The binder covers a mostly hydrophobic face of a thioesterase domain-containing protein from Synergistales. Strands bearing leucines, isoleucines and a tryptophan form the middle of this surface, with charged residues and loops around the rim.

Target sequence: MRDEDLAQRLSVSVSTIRLDRALLGVPELRERMRKAVEQARSRLRSLKHEEVMGELLALEPNAWAISVMVPTKEMAFRHTDMVADHHIYSQASSLAVAVVEADLVVTGAARVRFRAPVRIGDKLIARAKVGTHKRNSYIVSVRSKVDEREVFVGKFIVVVLDGEKSA

The starting binder is a nanobody: QVQLQESGGGVVGPGGSLRLACAFSGRTNSINSVAWFRQTPGEERDFVAAITKSGDLTSYGDFVEGRFTITRDNAKNTVNLQMNFLKPEDTADYYCAALVRSGRRRASYYWGQGTQVTVSS

Computed backbone of the complex, before any changes:
């Protein structure tokens, strides 16, 4: 059954079906994803995880978090003041990881939408909310704004490795 | 290892002002951002305001609507919340919380005991 057919029968988006089948909704796909994550884990233990991009303003573990970033010239496309999308993604992704209370995590999948441009000097606020989770996988939604304008929306599947407790 | 003490709560009429203070002690150089939350009995805790370690950047809960200002004085180890144009809906226990990072991905709050704000008609 194709993802489009399943999405129609369940009245959900194709992106949601693919995320569920990859990590949460289809056991065979979940197990293959888990095995791939385990193989990468040995390399991750030899590398430092990046901290929250920007500054973490507020946090309720496993519930929600807020970070702020003011993009600099180095984050913009050359000869413009328009911030490159991967920095906006990085703030959101790092926040989604940070809100999950665990020692070692990876982003298994993400669905993102860039809704408006971000400029050098903008006060970019990212807000993460934890939604559904199963065992070691969390769905985290992140919405980012400049003033009242929503510039980014993302849903992230964050996978806890080893099930290690938080400190 | 980090202790927080709120002060400045009290009773005020609608439209009035209060200034809350949060003093932190102990390992104060480990404190990152500081936030204010509020809670009424039987309800979930509401995010009020947060300020970065440097004091340069702030964020406010939507219900604040420009009425509150958070400031930080690192030399005095204090964070203040100036609350203006208070409404009966602002009645709550107000808590400050210090975010302390304890590793690359770990952060935890140290909480104060709270200070009551009552806005009565």
């Amino acid at each position: 059954m194709r993802d489009e057919d399943l999405a129609q029968r369940l009245s959900v988006s194709v992106s949601t079906i693919r995320l569920d089948r990859a990590l949460l909704g289809v056991p065979e796909l979940r197990e293959r994803m888990r095995k791939a994550v385990e193989q990468a884990r040995s390399r991750l233990r030899s590398l430092k995880h990046e901290e929250v991009m920007g500054e973490l303003l507020a946090l309720e573990p496993n519930a929600w978090a807020i970070s702020v970033m003011v993009p600099t010239k180095e984050m913009a496309f050359r000869h413009t003041d328009m911030v490159a999308d991967h920095h906006i993604y990085s703030q959101a992704s790092s926040l989604a990881v940070a809100v999950v209370e665990a020692d070692l995590v990876v982003t298994g999948a993400a669905r993102v939408r860039f809704r408006a441009p971000v400029r050098i000097g903008d006060k970019l606020i990212a807000r993460a909310k934890v939604g559904t989770h199963k065992r070691n996988s969390y769905i985290v939604s992140v919405r980012s704004k400049v003033d009242e304008r929503e510039v980014f929306v993302g849903k992230f599947i964050v996978v806890v490795l080893d099930g290690e407790k938080s400190a | 290892q980090v202790q927080l003490q709120e002060s400045g709560g009290g009773v005020v009429g609608p439209g009035g002002s209060l200034r809350l203070a949060c003093a932190f002690s102990g390992r104060t150089n480990s404190i990152n951002s500081v936030a204010w939350f509020r809670q009424t009995p039987g309800e979930e805790r509401d995010f009020v305001a947060a300020i970065t370690k440097s004091g340069d950047l702030t964020s406010y809960g939507d219900f604040v609507e420009g009425r509150f200002t958070i400031t930080r004085d690192n030399a005095k180890n204090t964070v203040n919340l100036q609350m203006n144009f208070l409404k009966p809906e602002d009645t709550a226990d107000y808590y400050c919380a210090a975010l302390v990072r304890s590793g690359r991905r770990r952060a935890s709050y140290y909480w104060g005991q709270g200070t009551q704000v009552t806005v009565s008609s």

Numbering runs sequentially along each chain, not by an antibody scheme. All structures and binding effects here are model predictions, and none is an experimental finding.

At the start, the nanobody's framework residues F37 and F47 rest on target W64. Its binding loops CDR1 and CDR2 meet the strand around target L57, while CDR3 reaches target H49, L56, L59 and D103. Each variant is built on the current lead, initially this design, and compared with it.

## Positions 59 and 109

Q: Binder S59 hydrogen-bonds to target R127. Binder Y109 lies against target A58 and L59 and bonds to the L59 backbone. Do S to N at position 59 and Y to F at position 109 improve or spoil binding?

A: Neither, the model suggests, so the lead stands. The asparagine keeps the R127 bond and adds contact with target I125. The phenylalanine packs as before but has no hydroxyl to bond with, and binder K53 loses its bond to target E55. Gains and losses may cancel.

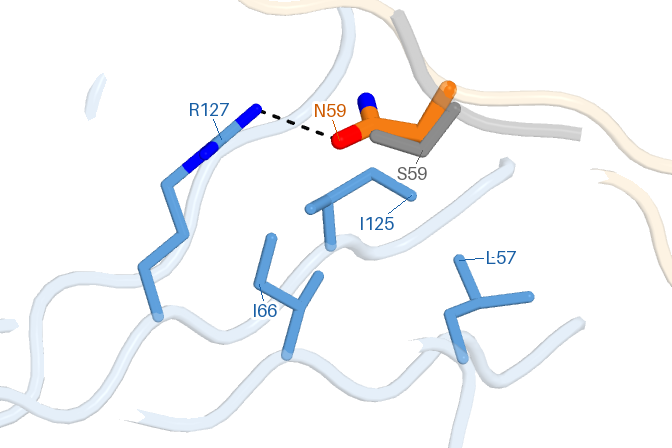
S to N at position 59 near target I125 and R127, with the old side chain gray, the new one orange and target residues blue. Here and below, any dashes link polar atoms that lie close in one sampled model; the text counts only contacts that most of the models share.

## Positions 33 and 51

Q: Binder S33 bonds to the backbone of target L56 and L57, and binder I51 just grazes target L57. Do S to N at position 33 and I to F at position 51 make a weaker or stronger partner?

A: Weaker, by prediction. No reliable binding arrangement emerges. Both side chains grow, and may crowd the close approach to the target strand.

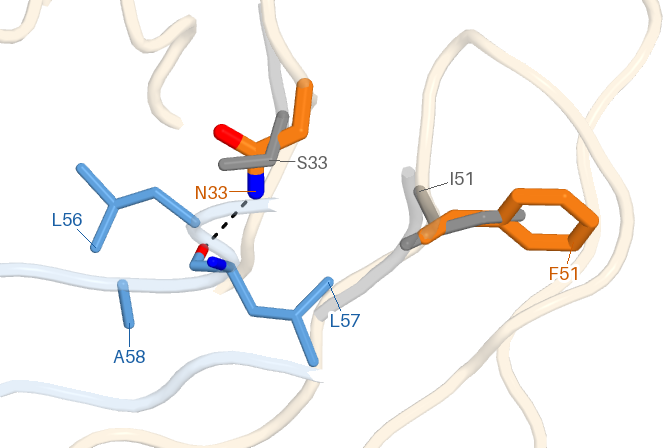
S to N at position 33 and I to F at position 51, beside target L56, L57 and A58.

## Positions 99 and 105

Q: Binder L99 sits on target L56 and L59, and binder R105 on target H49. For tighter binding, is a variant with L to R at position 99 and R to G at position 105 worth synthesizing?

A: No, it is predicted to bind far worse, and cannot be placed with confidence. A charge against two leucines is a plausible cause, though the edits are not separated.

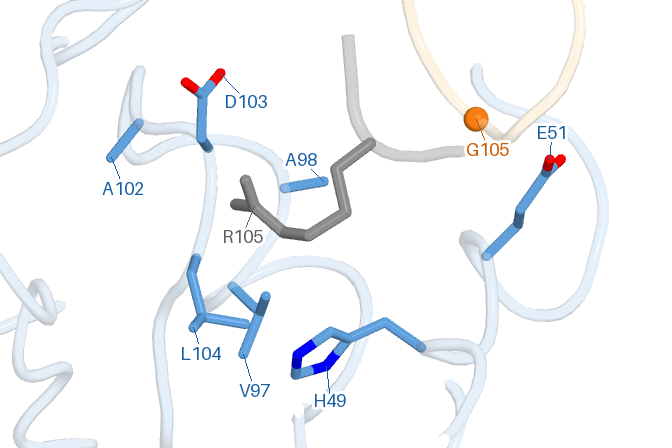
R to G at position 105, overlaid on the earlier pose near target H49, V97 and D103.

## Positions 51, 103 and 109

Q: Binder I51 skims target L57, binder G103 has no lasting contact, and binder Y109 holds target A58 and L59. True or false: I to T at position 51, G to F at position 103 and Y to L at position 109 loosen binding.

A: True, and the predicted loss is large. With no dependable pose, contacts cannot explain it. Shrinking the inward-facing isoleucine might unsettle the nanobody itself.

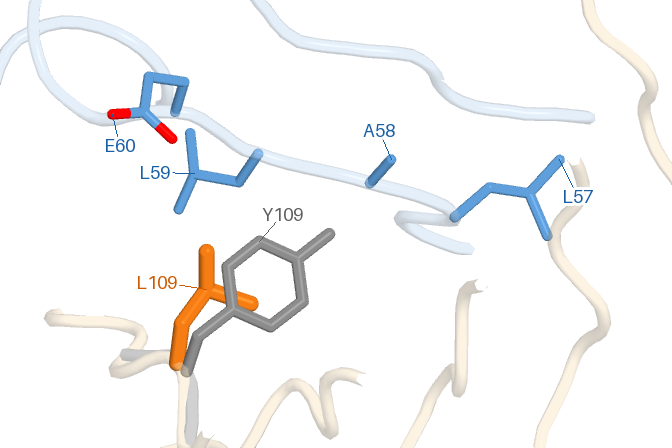
Y to L at position 109, overlaid on the earlier pose beside target A58 and L59.

## Positions 101 and 107

Q: Binder R101 only brushes target E51, V52 and L56, as binder A107 does target L56 and L59. Consider R to Y at position 101 with A to P at position 107. Do they raise, lower or preserve binding?

A: They raise predicted binding greatly, and this becomes the current lead. The tyrosine packs against target H49, and the proline against target L56 and L59. Both rings turn glancing contacts into firm ones, and proline may also stiffen CDR3.

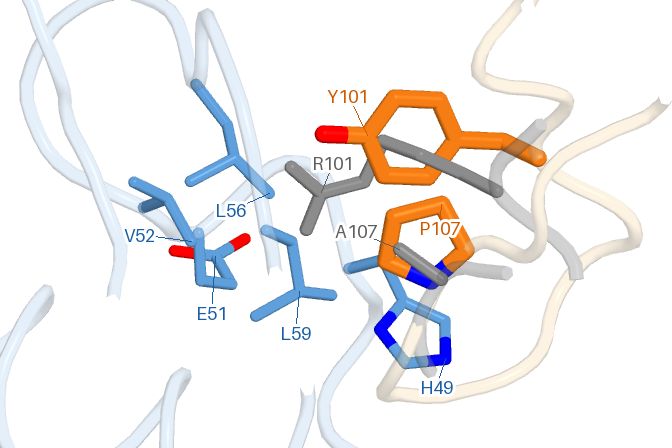
R to Y at position 101 and A to P at position 107, with target H49, L56 and L59.

## Positions 57, 99 and 101

Q: Binder L57 touches target V68, V70 and K123, binder L99 touches target L56, and binder Y101 touches target H49. Do L to I at position 57, L to W at position 99 and Y to H at position 101 help or harm binding?

A: They harm it badly in the model. The isoleucine loses target V70, the tryptophan only skims the strand, and the histidine leaves target H49. New contacts from binder S33 and T52 apparently cannot offset three poorer fits.

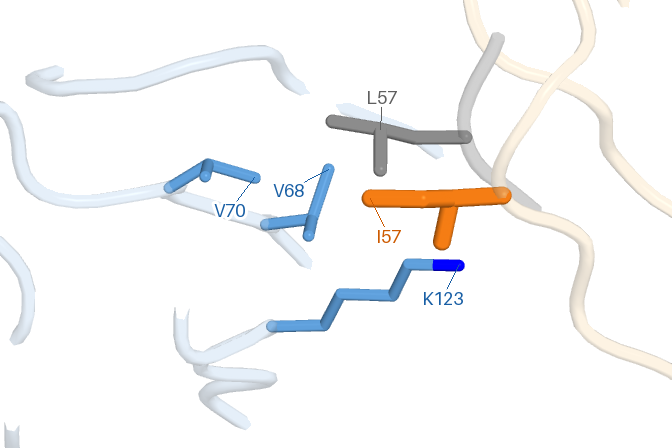
L to I at position 57, with target V68, V70 and K123.

## Positions 101, 104 and 107

Q: Binder Y101 rests on target H49, which binder R104 grazes, and binder P107 covers target L56 and L59. Is the nanobody a weaker or stronger partner with Y to L at position 101, R to L at position 104 and P to E at position 107?

A: Much weaker, the prediction says, with no convincing pose. Both recently gained rings are gone, and glutamate probably suits the leucine patch poorly.

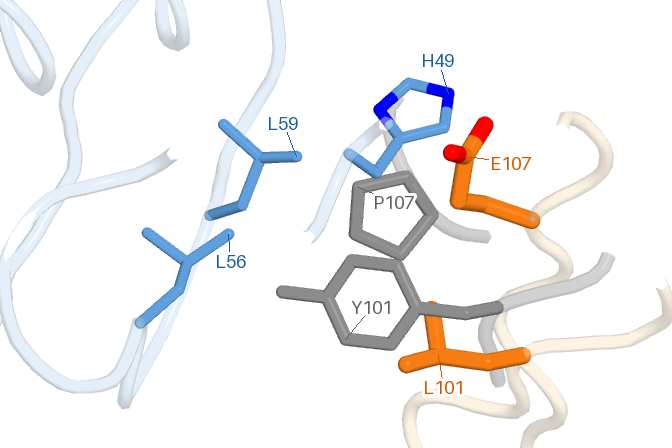
P to E at position 107 and Y to L at position 101, overlaid on the earlier pose near target H49, L56 and L59.

## Positions 55 and 108

Q: Neither G55 nor S108 of the binder touches the target consistently. Are G to S at position 55 and S to Y at position 108 worth making?

A: No, modelled binding is worse. The serine barely reaches target E55, and the tyrosine finds no steady partner. Binder S54 gains a bond to target E55, but binder K53 loses one, and binder R105 lets go of target V97. Replacing a flexible glycine may reshape CDR2.

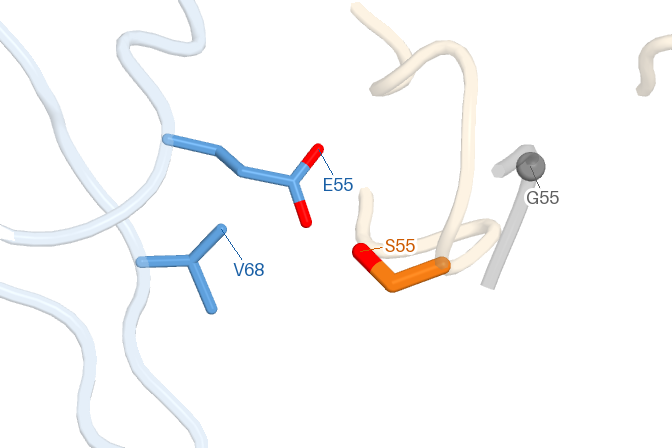
G to S at position 55 near target E55 and V68, with the old binder overlaid on the new pose.

## Positions 55 and 104

Q: Binder G55 has no regular partner, and binder R104 brushes target H49. True or false: G to S at position 55 with R to S at position 104 binds less tightly than the current lead.

A: True, as computed. Binder S55 now bonds to target E55, while S104 makes no stable contact. The same K53 and R105 contacts vanish again, casting suspicion on the shared edit at 55. Extra hydrogen bonds do not guarantee a gain.

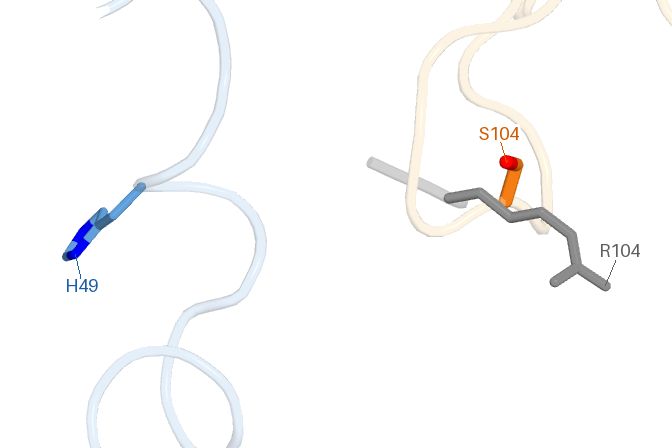
R to S at position 104, beside target H49.

## Positions 104, 105 and 108

Q: Binder R104 grazes target H49, binder R105 bonds to the backbone of target V97, V100 and A102, and binder S108 makes no steady contact. Take R to S at position 104, R to G at position 105 and S to Y at position 108. Does binding rise, fall or hold?

A: It is predicted to rise, and all three edits carry forward. The new residues touch the target lightly at most, and R105's bonds are gone, so contacts explain little, though binder T52 now meets target L57. Each edit has appeared in a losing variant, which shows how companions can obscure an edit's effect.

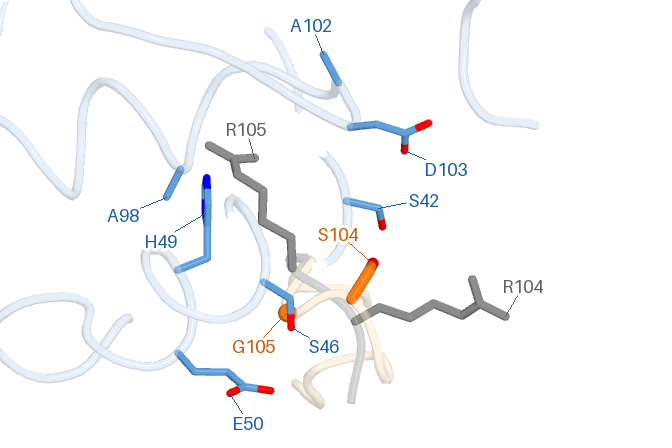
R to G at position 105 and R to S at position 104, near target S46, H49 and D103.

## Positions 54 and 109

Q: Binder S54 has no lasting contact, while binder Y109 packs against target L59 and bonds to its backbone. Do S to R at position 54 and Y to N at position 109 tend to improve or spoil binding?

A: They seem to do neither in the model, and the lead is unchanged. The arginine finds no partner. The asparagine gives up the packing but keeps the backbone bond, suggesting that the ring is dispensable here.

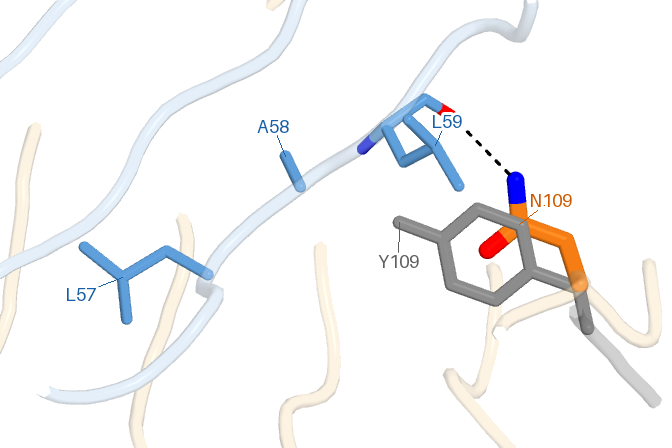
Y to N at position 109, with target L57, A58 and L59.

## Positions 58, 99 and 106

Q: The backbone of binder T58 bonds to target K123, binder L99 contacts target L56, and binder R106 forms a salt bridge with target D103. Do T to S at position 58, L to Q at position 99 and R to V at position 106 give a weaker or stronger partner?

A: A far weaker one is predicted, without a trustworthy pose. Valine cannot form the salt bridge, and glutamine brings polarity to a greasy patch. Either could be responsible.

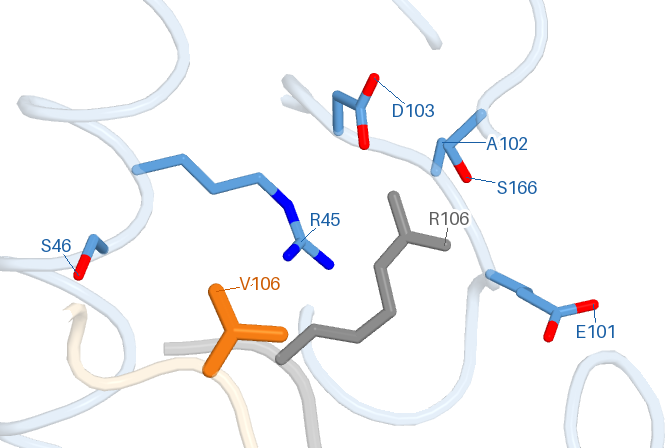
R to V at position 106, overlaid on the earlier pose near target E101, A102 and D103.

## Positions 32 and 104

Q: Binder N32 lightly touches target E55, and binder S104 skims target R45 and S46. Would N to E at position 32 with S to T at position 104 repay synthesis?

A: No, expected binding is far worse, and the model settles on no clear pose. Repulsion between the new glutamate and target E55 is one possible reason.

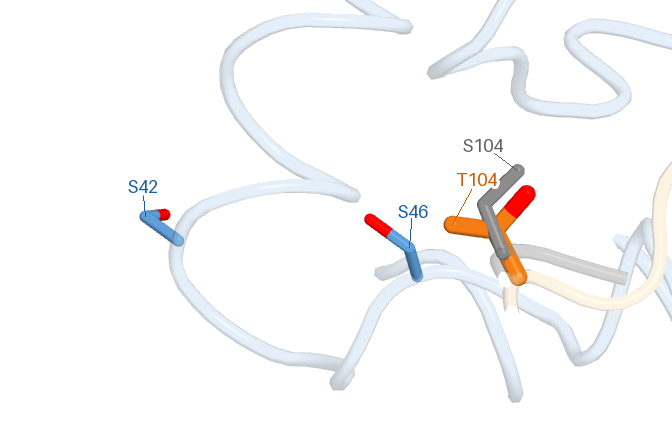
S to T at position 104, near target S42 and S46.

## Positions 59 and 103

Q: Binder S59 bonds to target R127, and binder G103 brushes target S46. True or false: S to Y at position 59 with G to P at position 103 weakens binding.

A: False; predicted binding is tighter, and this becomes the current lead. The tyrosine keeps the R127 bond and spreads over target L57, I66 and I125, a hydrophobic patch that serine seems too short to cover. The proline has no steady contact but could help by restraining CDR3.

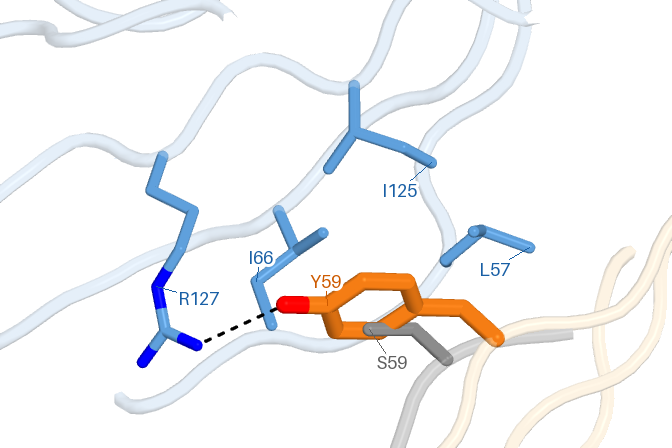
S to Y at position 59, with target L57, I66, I125 and R127.

## Positions 99 and 105 again

Q: Binder L99 lies on target L56 and L59, while binder G105 grazes target H49 and E50. Consider L to I at position 99 with G to P at position 105. Is binding raised, lowered or preserved?

A: Lowered, according to the model. The isoleucine keeps target L56 but loses L59, perhaps because it branches closer to the backbone. The proline makes only faint contacts and may constrain the loop awkwardly.

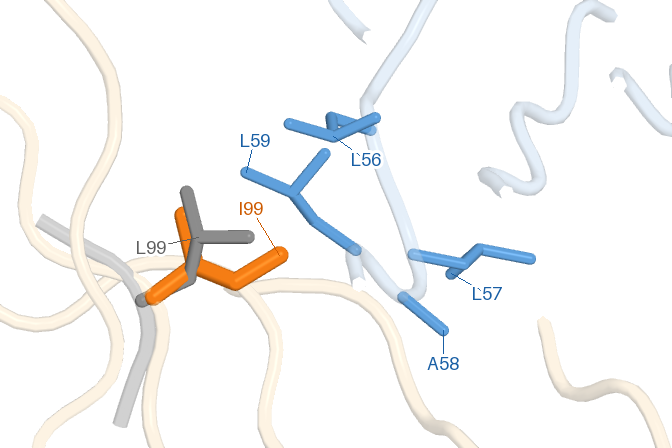
L to I at position 99, with target L56 and L59.

## Positions 52 and 106

Q: Binder T52 sits against target E55, and binder R106 now rests on target H49. Do T to F at position 52 and R to T at position 106 improve or spoil binding?

A: They spoil predicted binding severely, leaving no credible pose. Phenylalanine may be too bulky beside the strand, and threonine lacks arginine's reach and charge.

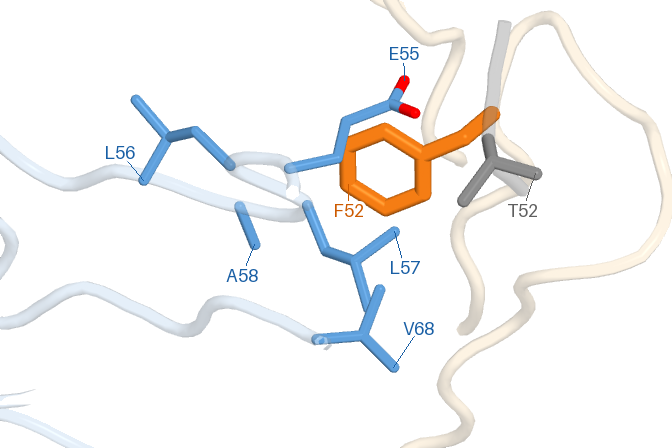
T to F at position 52, overlaid on the earlier pose near target E55, L57 and V68.

## Positions 33 and 109

Q: Binder S33 bonds to the backbone of target L56 and touches target L57, while binder Y109 holds target L59. Is a variant with S to R at position 33 and Y to R at position 109 weaker or stronger?

A: Far weaker in the prediction, and its placement is uncertain. Position 109 has tolerated phenylalanine and asparagine, so the long, charged residue in serine's snug site is the likelier cause, though this is unproven.

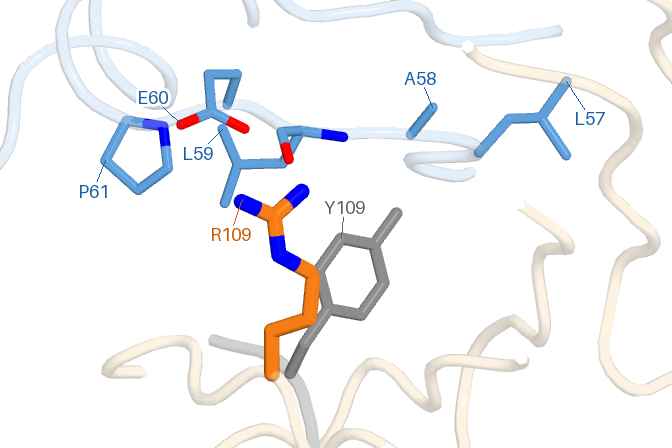
Y to R at position 109, overlaid on the earlier pose near target L59, E60 and P61.

## Positions 59, 105 and 109

Q: Binder Y59 covers target L57, I66 and I125 and bonds to target R127. Binder G105 skims target H49 and E50, and binder Y109 grips target L59. Are Y to L at position 59, G to W at position 105 and Y to F at position 109 worth making?

A: No, computed binding is far worse. The leucine loses target I66 and R127, the tryptophan barely reaches target R45 and K48, and the phenylalanine loses the backbone bond. The pose shifts, and binder F47 leaves target A58 and W64. Phenylalanine at 109 was tolerated earlier, so the other edits are more suspect.

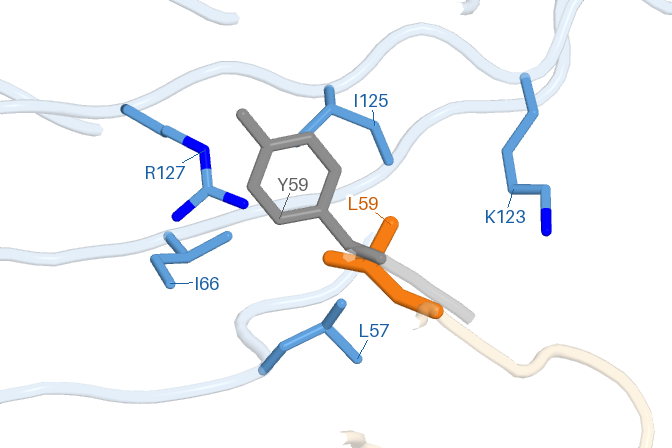
Y to L at position 59, with target L57, I66, I125 and R127.

## What this target wants

The best design overall is the lead that gained Y59 and P103. It also carries Y101, S104, G105, P107 and Y108, and is predicted to bind far better than the start, with a confidently modelled interface.

Final sequence: QVQLQESGGGVVGPGGSLRLACAFSGRTNSINSVAWFRQTPGEERDFVAAITKSGDLTYYGDFVEGRFTITRDNAKNTVNLQMNFLKPEDTADYYCAALVYSPSGRPYYYWGQGTQVTVSS

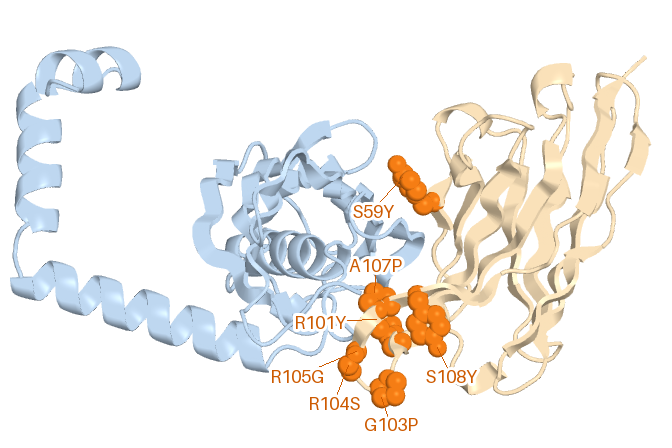
The final complex, with the target pale blue, the binder pale orange and side chains that differ from the start as orange spheres.

The predictions favor well-fitted hydrophobic cover of the target's strands. Binder L99 and P107 sit on target L56 and L59, binder F37 and F47 on target W64, and binder L57 on target V68 and V70. Tyrosine suits binder position 59, where it both covers hydrophobic residues and bonds to target R127, and position 101, against target H49.

They also favor small side chains at binder 33 and 52, glycine at 55, and arginine at 106 near target H49 and D103. Position 109 is more forgiving. Since edits always come in groups, individual effects remain inferences, but the predictions argue against any tested replacement of binder L99, charge on the leucine patch, an acid near target E55, and bulk where the nanobody presses close to the strand.